A three-helix minibinder on a DinB family protein

The target is a DinB family protein from Planctomycetota, and the binder is a designed 71-residue minibinder. Every structure described here is a model, and every statement about binding is a computed prediction, not a measurement.

Target sequence: MGVKQRLYCQLKRARDYSEGLLAAFKSPQEWVHQVHPNANHALWFAGHMATSDNFFLSLVAPDKTDTKPQFQSCFGMGSQPTANLGDYPDPEEVLGYMRDRRRQLMQVLEGLGEDDLSRSLPQGAPDFLSDFASVFELAIWHEGLHSGQVSVARRSLGNAPLGG

Starting binder sequence: SKAYLKLKEYVENNPDSRKFYYNLAKTMAKNYKKQYLGDDDDDDDDDEETKKLIKKIMDELIKQFAGFMED

Co-folded model of the target and the binder:
Amino acid sequence: MGVKQRLYCQLKRARDYSEGLLAAFKSPQEWVHQVHPNANHALWFAGHMATSDNFFLSLVAPDKTDTKPQFQSCFGMGSQPTANLGDYPDPEEVLGYMRDRRRQLMQVLEGLGEDDLSRSLPQGAPDFLSDFASVFELAIWHEGLHSGQVSVARRSLGNAPLGG
Amino acid sequence: SKAYLKLKEYVENNPDSRKFYYNLAKTMAKNYKKQYLGDDDDDDDDDEETKKLIKKIMDELIKQFAGFMED
């Protein structure tokens, strides 16, 4: 299995797990439920995955980006989650954006050759991301980090663990 | 945040870094204009609205990179 196929499978697995977690959040109050004050909640997670995937797209396929300024302020890096649903865009729109951005990221990966994954970012890019493969690796890791936060919120609402 | 301010200062003082963020932001601004403003034939970044959008996107990119770079 080549690096491209391995990254594709891991991105799909991470997103399938995230979707499974999100399926438990039915009511508006559950979507913004915080296990502790200022904790990241499920709606924030959905929006944050969307804005993050758009950022990853900017690095490997900038012509495929679709930036929504309101979503950046609500869900972007450094945003502060609130328990007030009125502070956020419509949850259906947030979920739509999350799914669209991941679909585009997966399509971009599918269209790359194995040699493209070793391409360096342009001169001047921060050096903690060495090549295109590392961008997809960060997308996988970052989703795992935040889906763990959602797993705790889901369990605190009385849901059984996924897979058991 | 400290990482954001540190990266912003570095970008302001390093031409290669400025060019990287500018080129990314310019492409993203062009896509935004095409998608939401119906402007699909304008490659010119001289208008004031485009310049403001590029600057805003540059700042958001710096925030996102800084967020993945922990203190």
């Amino acid at each position: 299995m080549g690096v491209k196929q391995r990254l594709y499978c891991q991105l799909k697995r991470a997103r399938d797990y995230s979707e499974g977690l999100l399926a438990a959040f039915k009511s508006p109050q559950e979507w913004v439920h915080q296990v502790h004050p200022n904790a990241n909640h499920a709606l924030w997670f959905a929006g944050h995955m969307a804005t993050s995937d758009n950022f990853f797209l900017s690095l490997v396929a900038p012509d495929k980006t679709d930036t929504k300024p309101q979503f950046q302020s609500c869900f972007g890096m450094g945003s502060q989650p609130t328990a007030n649903l009125g502070d956020y865009p419509d949850p259906e729109e947030v979920l739509g954006y999350m799914r669209d951005r991941r679909r585009q990221l997966m399509q971009v990966l599918e269209g790359l050759g194995e040699d493209d994954l070793s391409r360096s970012l342009p001169q001047g890019a921060p050096d903690f991301l060495s090549d295109f493969a590392s961008v997809f690796e960060l997308a996988i890791w970052h989703e795992g980090l935040h889906s763990g936060q959602v797993s705790v919120a889901r369990r605190s609402l009385g849901n059984a663990p996924l897979g058991g | 945040s400290k990482a954001y301010l540190k990266l912003k200062e570095y970008v302001e003082n390093n031409p290669d870094s400025r060019k990287f963020y500018y080129n990314l932001a310019k492409t993203m601004a062009k896509n935004y204009k095409k998608q939401y403003l119906g402007d699909d034939d304008d490659d010119d970044d001289d208008d004031e609205e485009t310049k403001k959008l590029i600057k805003k996107i540059m700042d958001e990119l710096i925030k996102q990179f800084a967020g993945f770079m922990e203190d």

The starting design lays two of its helices against the target. Helix 2 runs along the target's loops: F20 and Y21 sit by P122 to P126, L24 and M28 by S58, and N31, Q35 and Y36 by the stretch from P62 to K68. Helix 3 brings L61, Q64, F65, F68 and M69 to a greasier surface built around the target's F55 and F128. Each design below is made from the running best, which at the outset is this starting design.

The first design carries Q35K, on helix 2, and it scores above the running best. Q35 hydrogen-bonds to the backbone of the target's T65 and rests on D66. K35 gives up that hydrogen bond, stays against D66 and forms a salt bridge with it. The likely reason is charge: a positive side chain suits an acidic neighbor. Nearby, N31 picks up a hydrogen bond to the backbone of T65. K35 is carried forward.

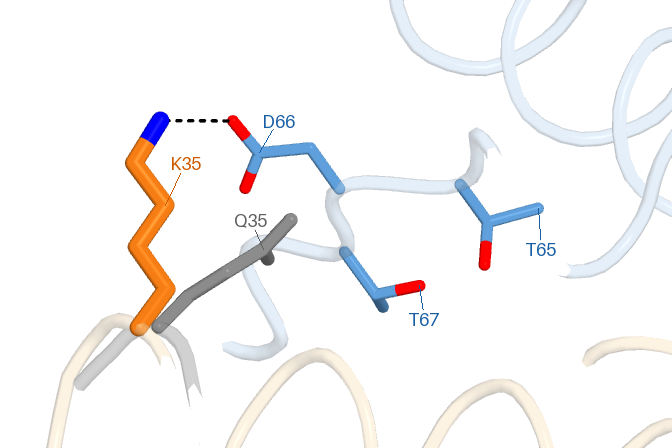
Close-up of Q35K, with the old side chain gray, the new one orange, and the target's T65, D66 and T67 blue. Here and below, any dashes link polar atoms that lie close in one sampled model; the text counts only contacts that most of the models share.

Next comes Y21F, also on helix 2, and the prediction barely moves. Y21 packs against the target's P126, and F21 does the same. The edit removes only a hydroxyl that makes no listed contact, which probably explains the near tie. The running best keeps Y21.

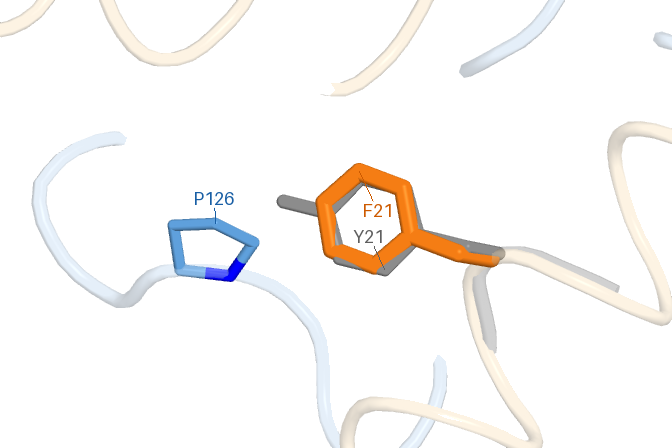
Close-up of Y21F beside the target's P126.

F68D, on helix 3, is computed to be strongly unfavorable. F68 is buried among the target's F55, F56, M77, F128, L138 and H142. With D68 the model no longer settles on a reliable placement for the binder, so there are no new contacts to read. A charged side chain is probably a poor match for such a largely greasy pocket. F68 stays.

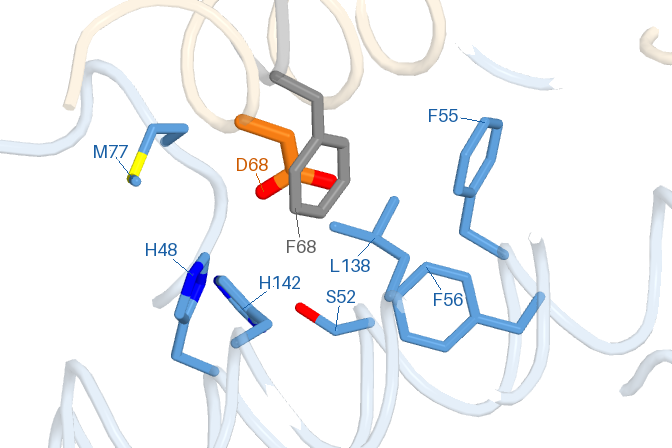
Close-up of F68D, with the target's H48, S52, F55, F56, M77, L138 and H142.

The following design combines D16Q, N31H, Y32L and F65V, and it falls far behind in the prediction. In the running best, D16 hydrogen-bonds to the target's Q123, N31 bonds to T65 and to the backbone of P62, D63 and T65, Y32 packs on P69, and F65 touches F55, L59, P126 and F128. No dependable complex is predicted for the new version, so the loss cannot be assigned to any one edit. None of the four is kept.

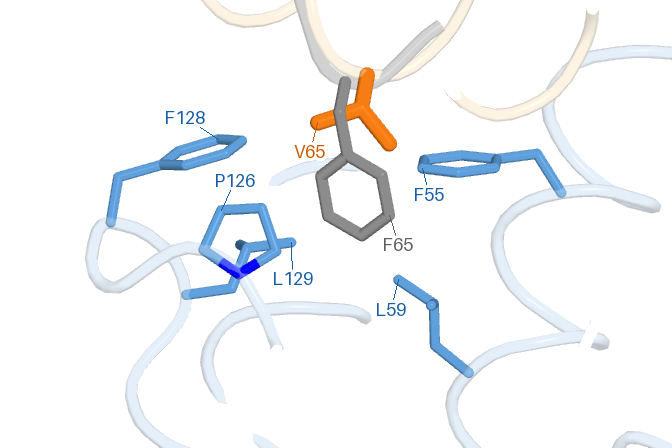
Close-up of F65V, laid onto the earlier design's pose, with the target's F55, L59, P126, F128 and L129.

D16E, near the start of helix 2, leaves the predicted binding about where it was. D16 both packs on the target's Q123 and hydrogen-bonds to it; E16 keeps the packing and loses the bond. That bond seems to contribute little. The running best retains D16.

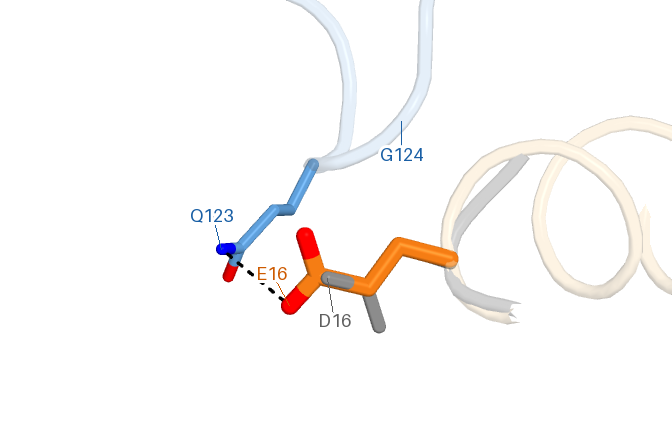
Close-up of D16E, with the target's Q123 and G124.

With L24F, in the middle of helix 2, the modelled interaction gets much weaker. L24 packs on the target's S58, while F24 touches S58, L59 and P122, so the new side chain actually reaches more of the target. Elsewhere, Y21 lets go of P126 and E60 lets go of Q72. Perhaps the bulkier ring disturbs its surroundings, though the contacts alone do not account for so large a drop. L24 remains.

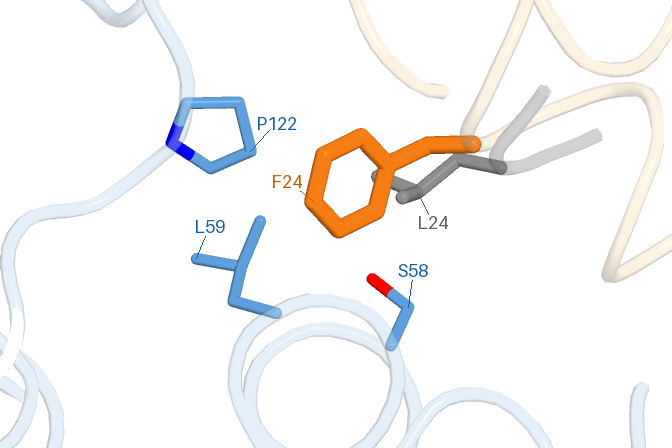
Close-up of L24F, with the target's S58, L59 and P122.

T27D, one turn further along helix 2, comes out behind in the prediction. Both T27 and D27 pack on the target's P62, but Y21 loses its contact with P126. The target's D63 lies next to P62, so a plausible cause is that a second negative charge is unwelcome here. T27 is retained.

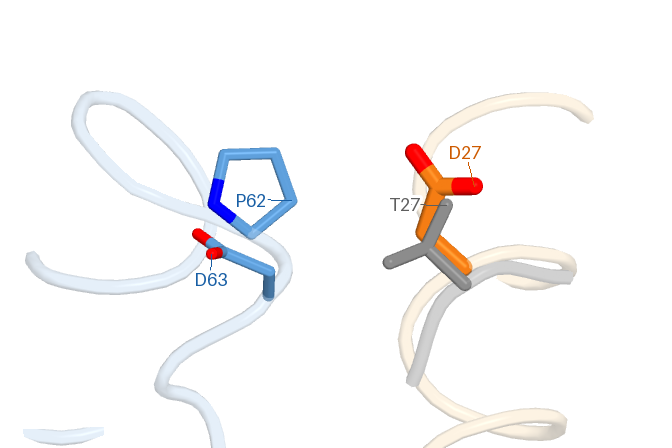
Close-up of T27D, with the target's P62 and D63.

Y36W, toward the end of helix 2, is computed to be unfavorable. Y36 hydrogen-bonds to both D66 and K68 of the target and packs on D66. W36 keeps the bond to D66 but only packs on K68. The larger ring probably does not make up for the lost polar contact. Y36 stays in the running best.

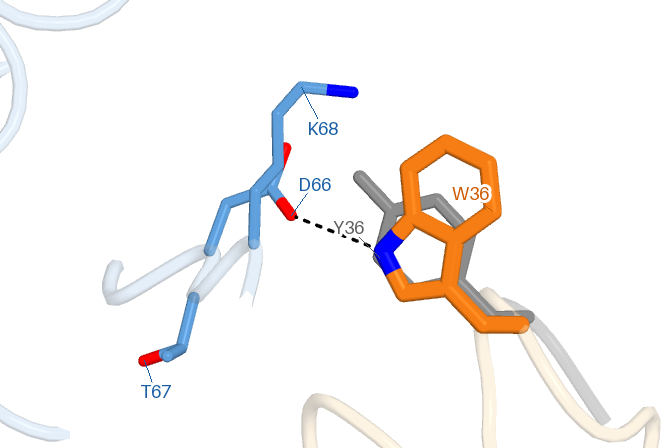
Close-up of Y36W, with the target's D66, T67 and K68.

D16S returns to the start of helix 2, and it scores level with the running best. D16 packs on and hydrogen-bonds to the target's Q123, whereas S16 makes only slight contact with Q123 and G124. Losing both the charge and most of the contact at so little predicted cost suggests an undemanding position. D16 is still the residue carried on.

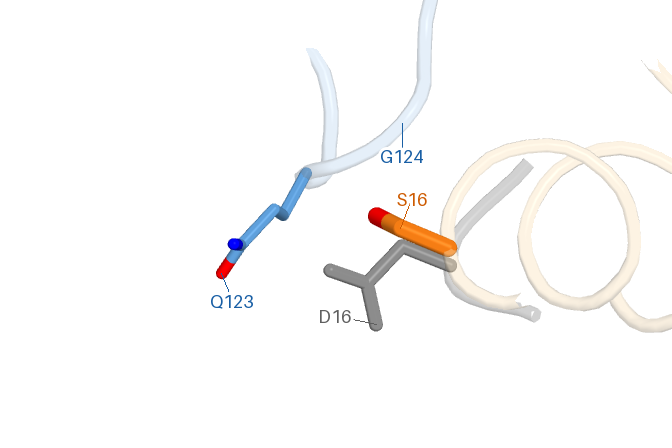
Close-up of D16S, with the target's Q123 and G124.

Another combination, D16Q, F20I, Y36K and L61Y, scores far below the running best. F20 packs on the target's P122, G124, A125 and P126; I20 reaches only P122 and Q123. Q16 and K36 hold no lasting contact, so the bonds from Y36 to D66 and K68 disappear, and K35 loses its salt bridge with D66. Y61 does gain a hydrogen bond to S58 while still packing on F55. The lost polar contacts around D66 may matter, but the edits are not separated. All four are dropped.

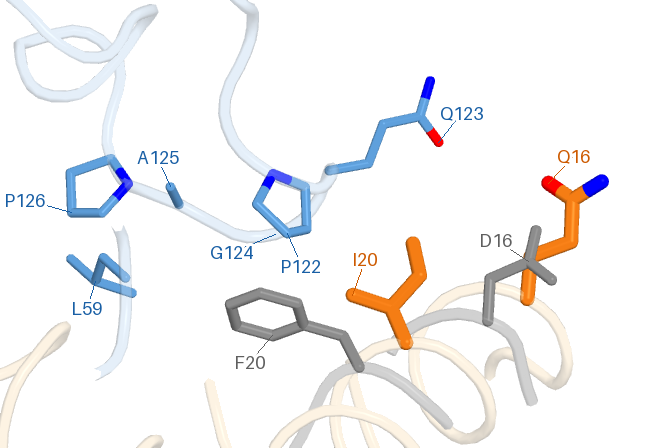
Close-up of F20I and D16Q, with the target's L59, P122, Q123, G124, A125 and P126.

F20V, Y21F, M28L and L61F are tried together, and the prediction turns sharply unfavorable. In the running best, F20 and Y21 cover the target's loop from P122 to P126, M28 packs on S58 and T65, and L61 packs on F55. The model finds no trustworthy arrangement for the edited binder. Y21F was nearly neutral alone, so the trouble more likely involves the other edits, singly or together. The running best is unchanged.

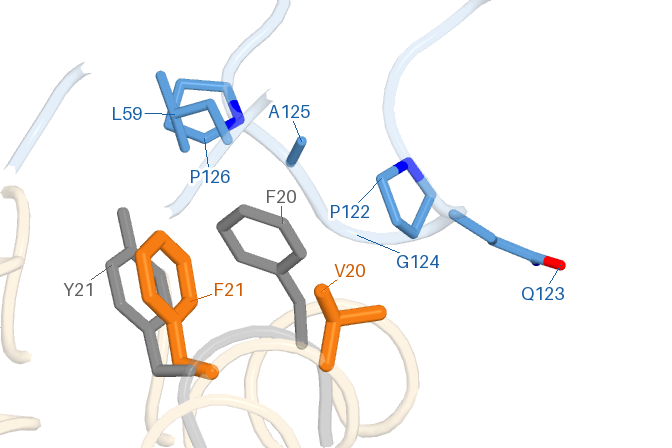
Close-up of F20V and Y21F, laid onto the earlier design's pose, with the target's L59, P122, Q123, G124, A125 and P126.

The next design has M28W, K35Q, K51E and Q64F, and its modelled interaction is much weaker. W28 packs on the target's F55 and S58 and hydrogen-bonds to S58; F64 spreads over S52, F55, F56 and M77. Against these gains, Q35 bonds to the backbone of T65 but no longer has the salt bridge with D66. Residue 51 has no steady contact before or after. Losing the lysine's charge pairing probably hurts, but the size of the fall is not explained by it alone. K35 and the other original residues remain.

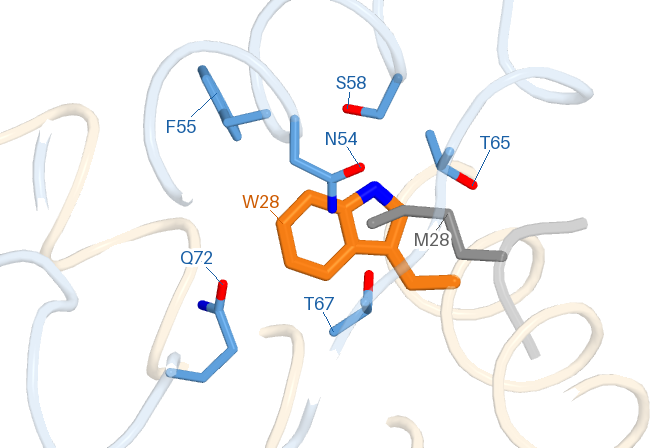
Close-up of M28W, with the target's N54, F55, S58, T65, T67 and Q72.

F20L, L24F, M28L and L61N make up another combined design, which is computed to be highly unfavorable. These positions normally pack on the P122 to P126 loop, on S58, on S58 and T65, and on F55 of the target, respectively. No reliable pose emerges with the edits in place. L24F was already costly by itself and may contribute here; the share of the others is unknown. None is adopted.

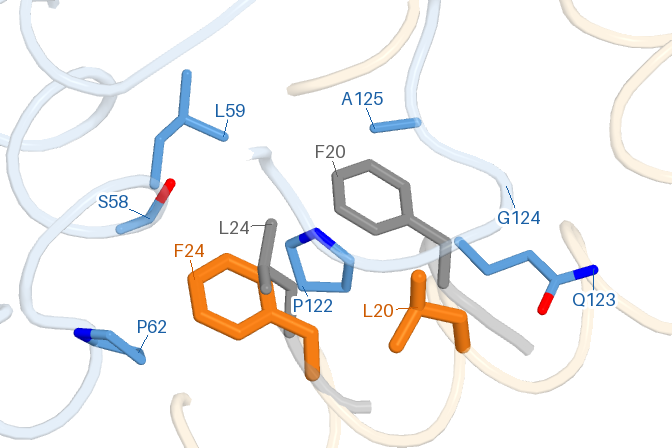
Close-up of F20L and L24F, laid onto the earlier design's pose, with the target's S58, L59, P62, P122, Q123, G124 and A125.

F20I, L24H, E60L and F65H come next, and the design lands behind the running best. I20 again touches only P122 and Q123 of the target. H24 gains hydrogen bonds to Q123 and to the backbone of S58, L60 packs on Q72 as E60 did, and H65 keeps F55 and bonds to D127 but leaves L59, P126 and F128. D16 and Y21 also lose their contacts. The added polar bonds seem not to repay the lost packing. The running best stands.

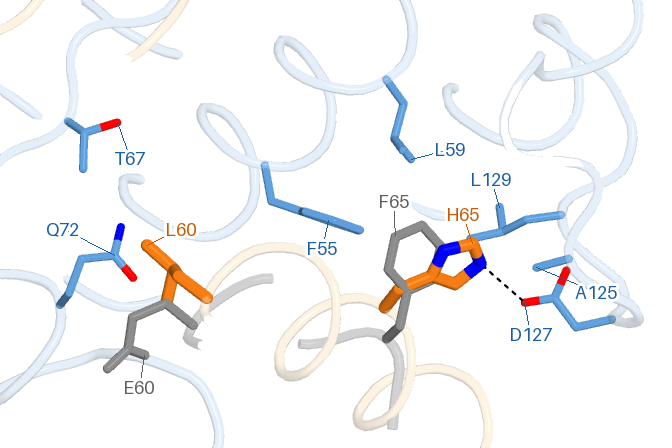
Close-up of F65H and E60L, with the target's F55, L59, T67, Q72, A125, D127 and L129.

The design with D16V, L24T, F65A and D71N comes out ahead in the prediction. V16 still packs on the target's Q123 without the hydrogen bond, and T24 still packs on S58. A65 keeps F55 but gives up L59, P126 and F128, while F20 gains L59. N71, in the tail, grazes W141. Smaller side chains at 24 and 65 may ease the packing between the helices and the target, but the contacts do not show which edit helps. All four are carried forward.

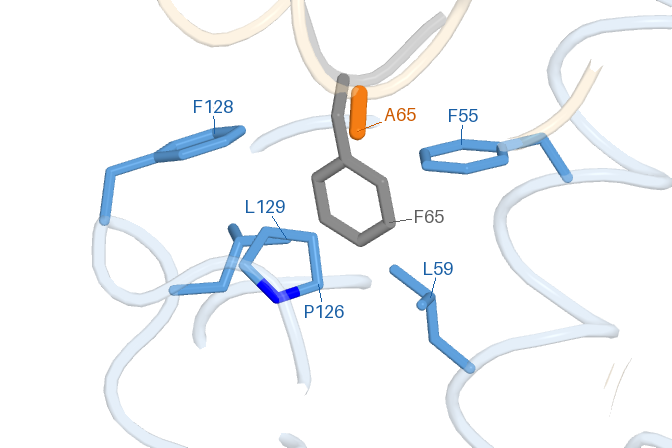
Close-up of F65A, with the target's F55, L59, P126, F128 and L129.

From this new running best, S17I, E60K, L61I and Q64D are made together, and the result is predicted to be far worse. S17 only grazes the target's G124, E60 packs on Q72, and L61 and Q64 both pack on F55. With the edits, the model offers no confident way of docking the binder. The contacts therefore cannot say which edit is responsible. All four are set aside.

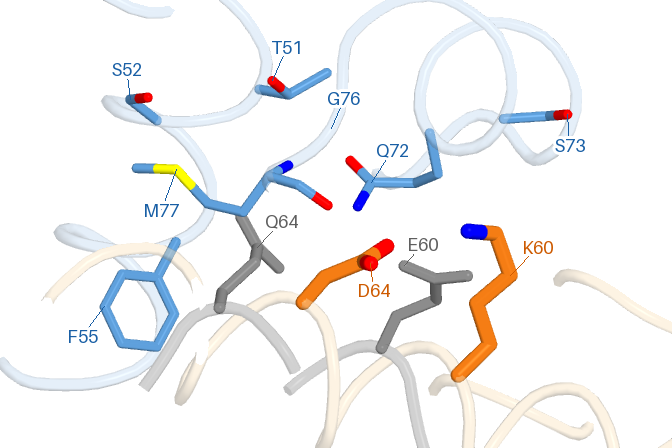
Close-up of Q64D and E60K, with the target's T51, S52, F55, Q72, S73, G76 and M77.

M28S, I57Y, K63W and N71L are combined in the next design, which runs about even with the running best. S28 trades packing on the target's S58 and T65 for a hydrogen bond to T65. Y57 packs on T67 and P69 and bonds to the backbone of T67, W63 packs on M77 and bonds to its backbone, and L71 packs on W141. N31 loses its bond to the backbone of D63. Gains and losses may offset one another. The running best is left as it was.

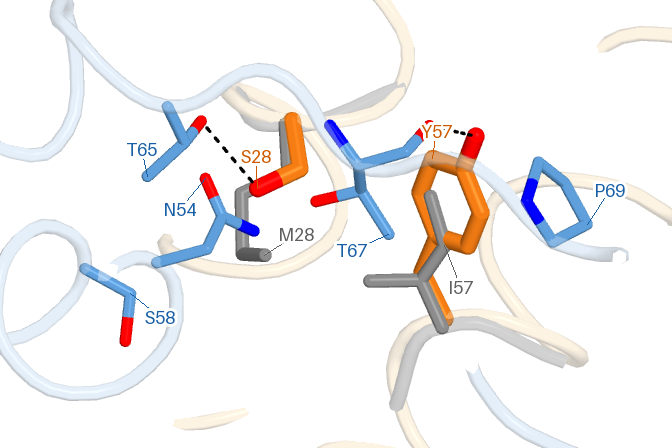
Close-up of M28S and I57Y, with the target's N54, S58, T65, T67 and P69.

The overall best is therefore the design carrying Q35K, D16V, L24T, F65A and D71N, and it is predicted to bind far better than the starting design.

Final binder sequence: SKAYLKLKEYVENNPVSRKFYYNTAKTMAKNYKKKYLGDDDDDDDDDEETKKLIKKIMDELIKQAAGFMEN

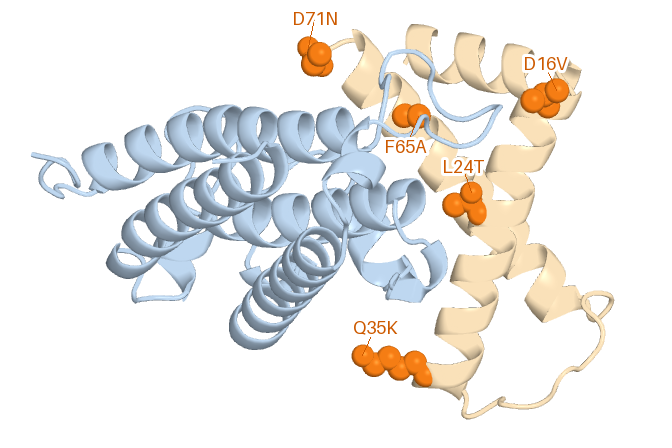
The whole final complex, with the target pale blue, the binder pale orange, and the side chains that differ from the start shown as orange spheres.

What the predictions favor for this target is an aromatic anchor on one side and well-placed polar groups on the other. The clearest anchor is F68, in the pocket formed by the target's F55, F56, M77, F128, L138 and H142; an acid there is strongly disfavored. Beside the target's D66, position 35 wants a positive charge, and lysine is favored over glutamine. Y36 is best left as tyrosine, which bonds to both D66 and K68, since tryptophan alone is predicted to be worse. N31 bonds along the same loop and looks worth keeping, though it was changed only in company.

Position 27, near the target's D63, should not carry an acid. Position 24 disfavors phenylalanine and accepts threonine within the best design. Position 65 also accepts a small residue there, so a large aromatic is not required. Position 16 is forgiving: glutamate and serine are nearly neutral, and valine is part of the best design. The hydroxyl of Y21 appears dispensable.

Other advice is more tentative. F20 covers the P122 to P126 loop, and every design that replaces it with a smaller aliphatic residue falls behind, but always alongside other edits. The same caution applies to L61 and Q64, which rest on F55. Finally, more contact is not automatically better: L24F reaches further and loses, while F65A touches less and belongs to the best design.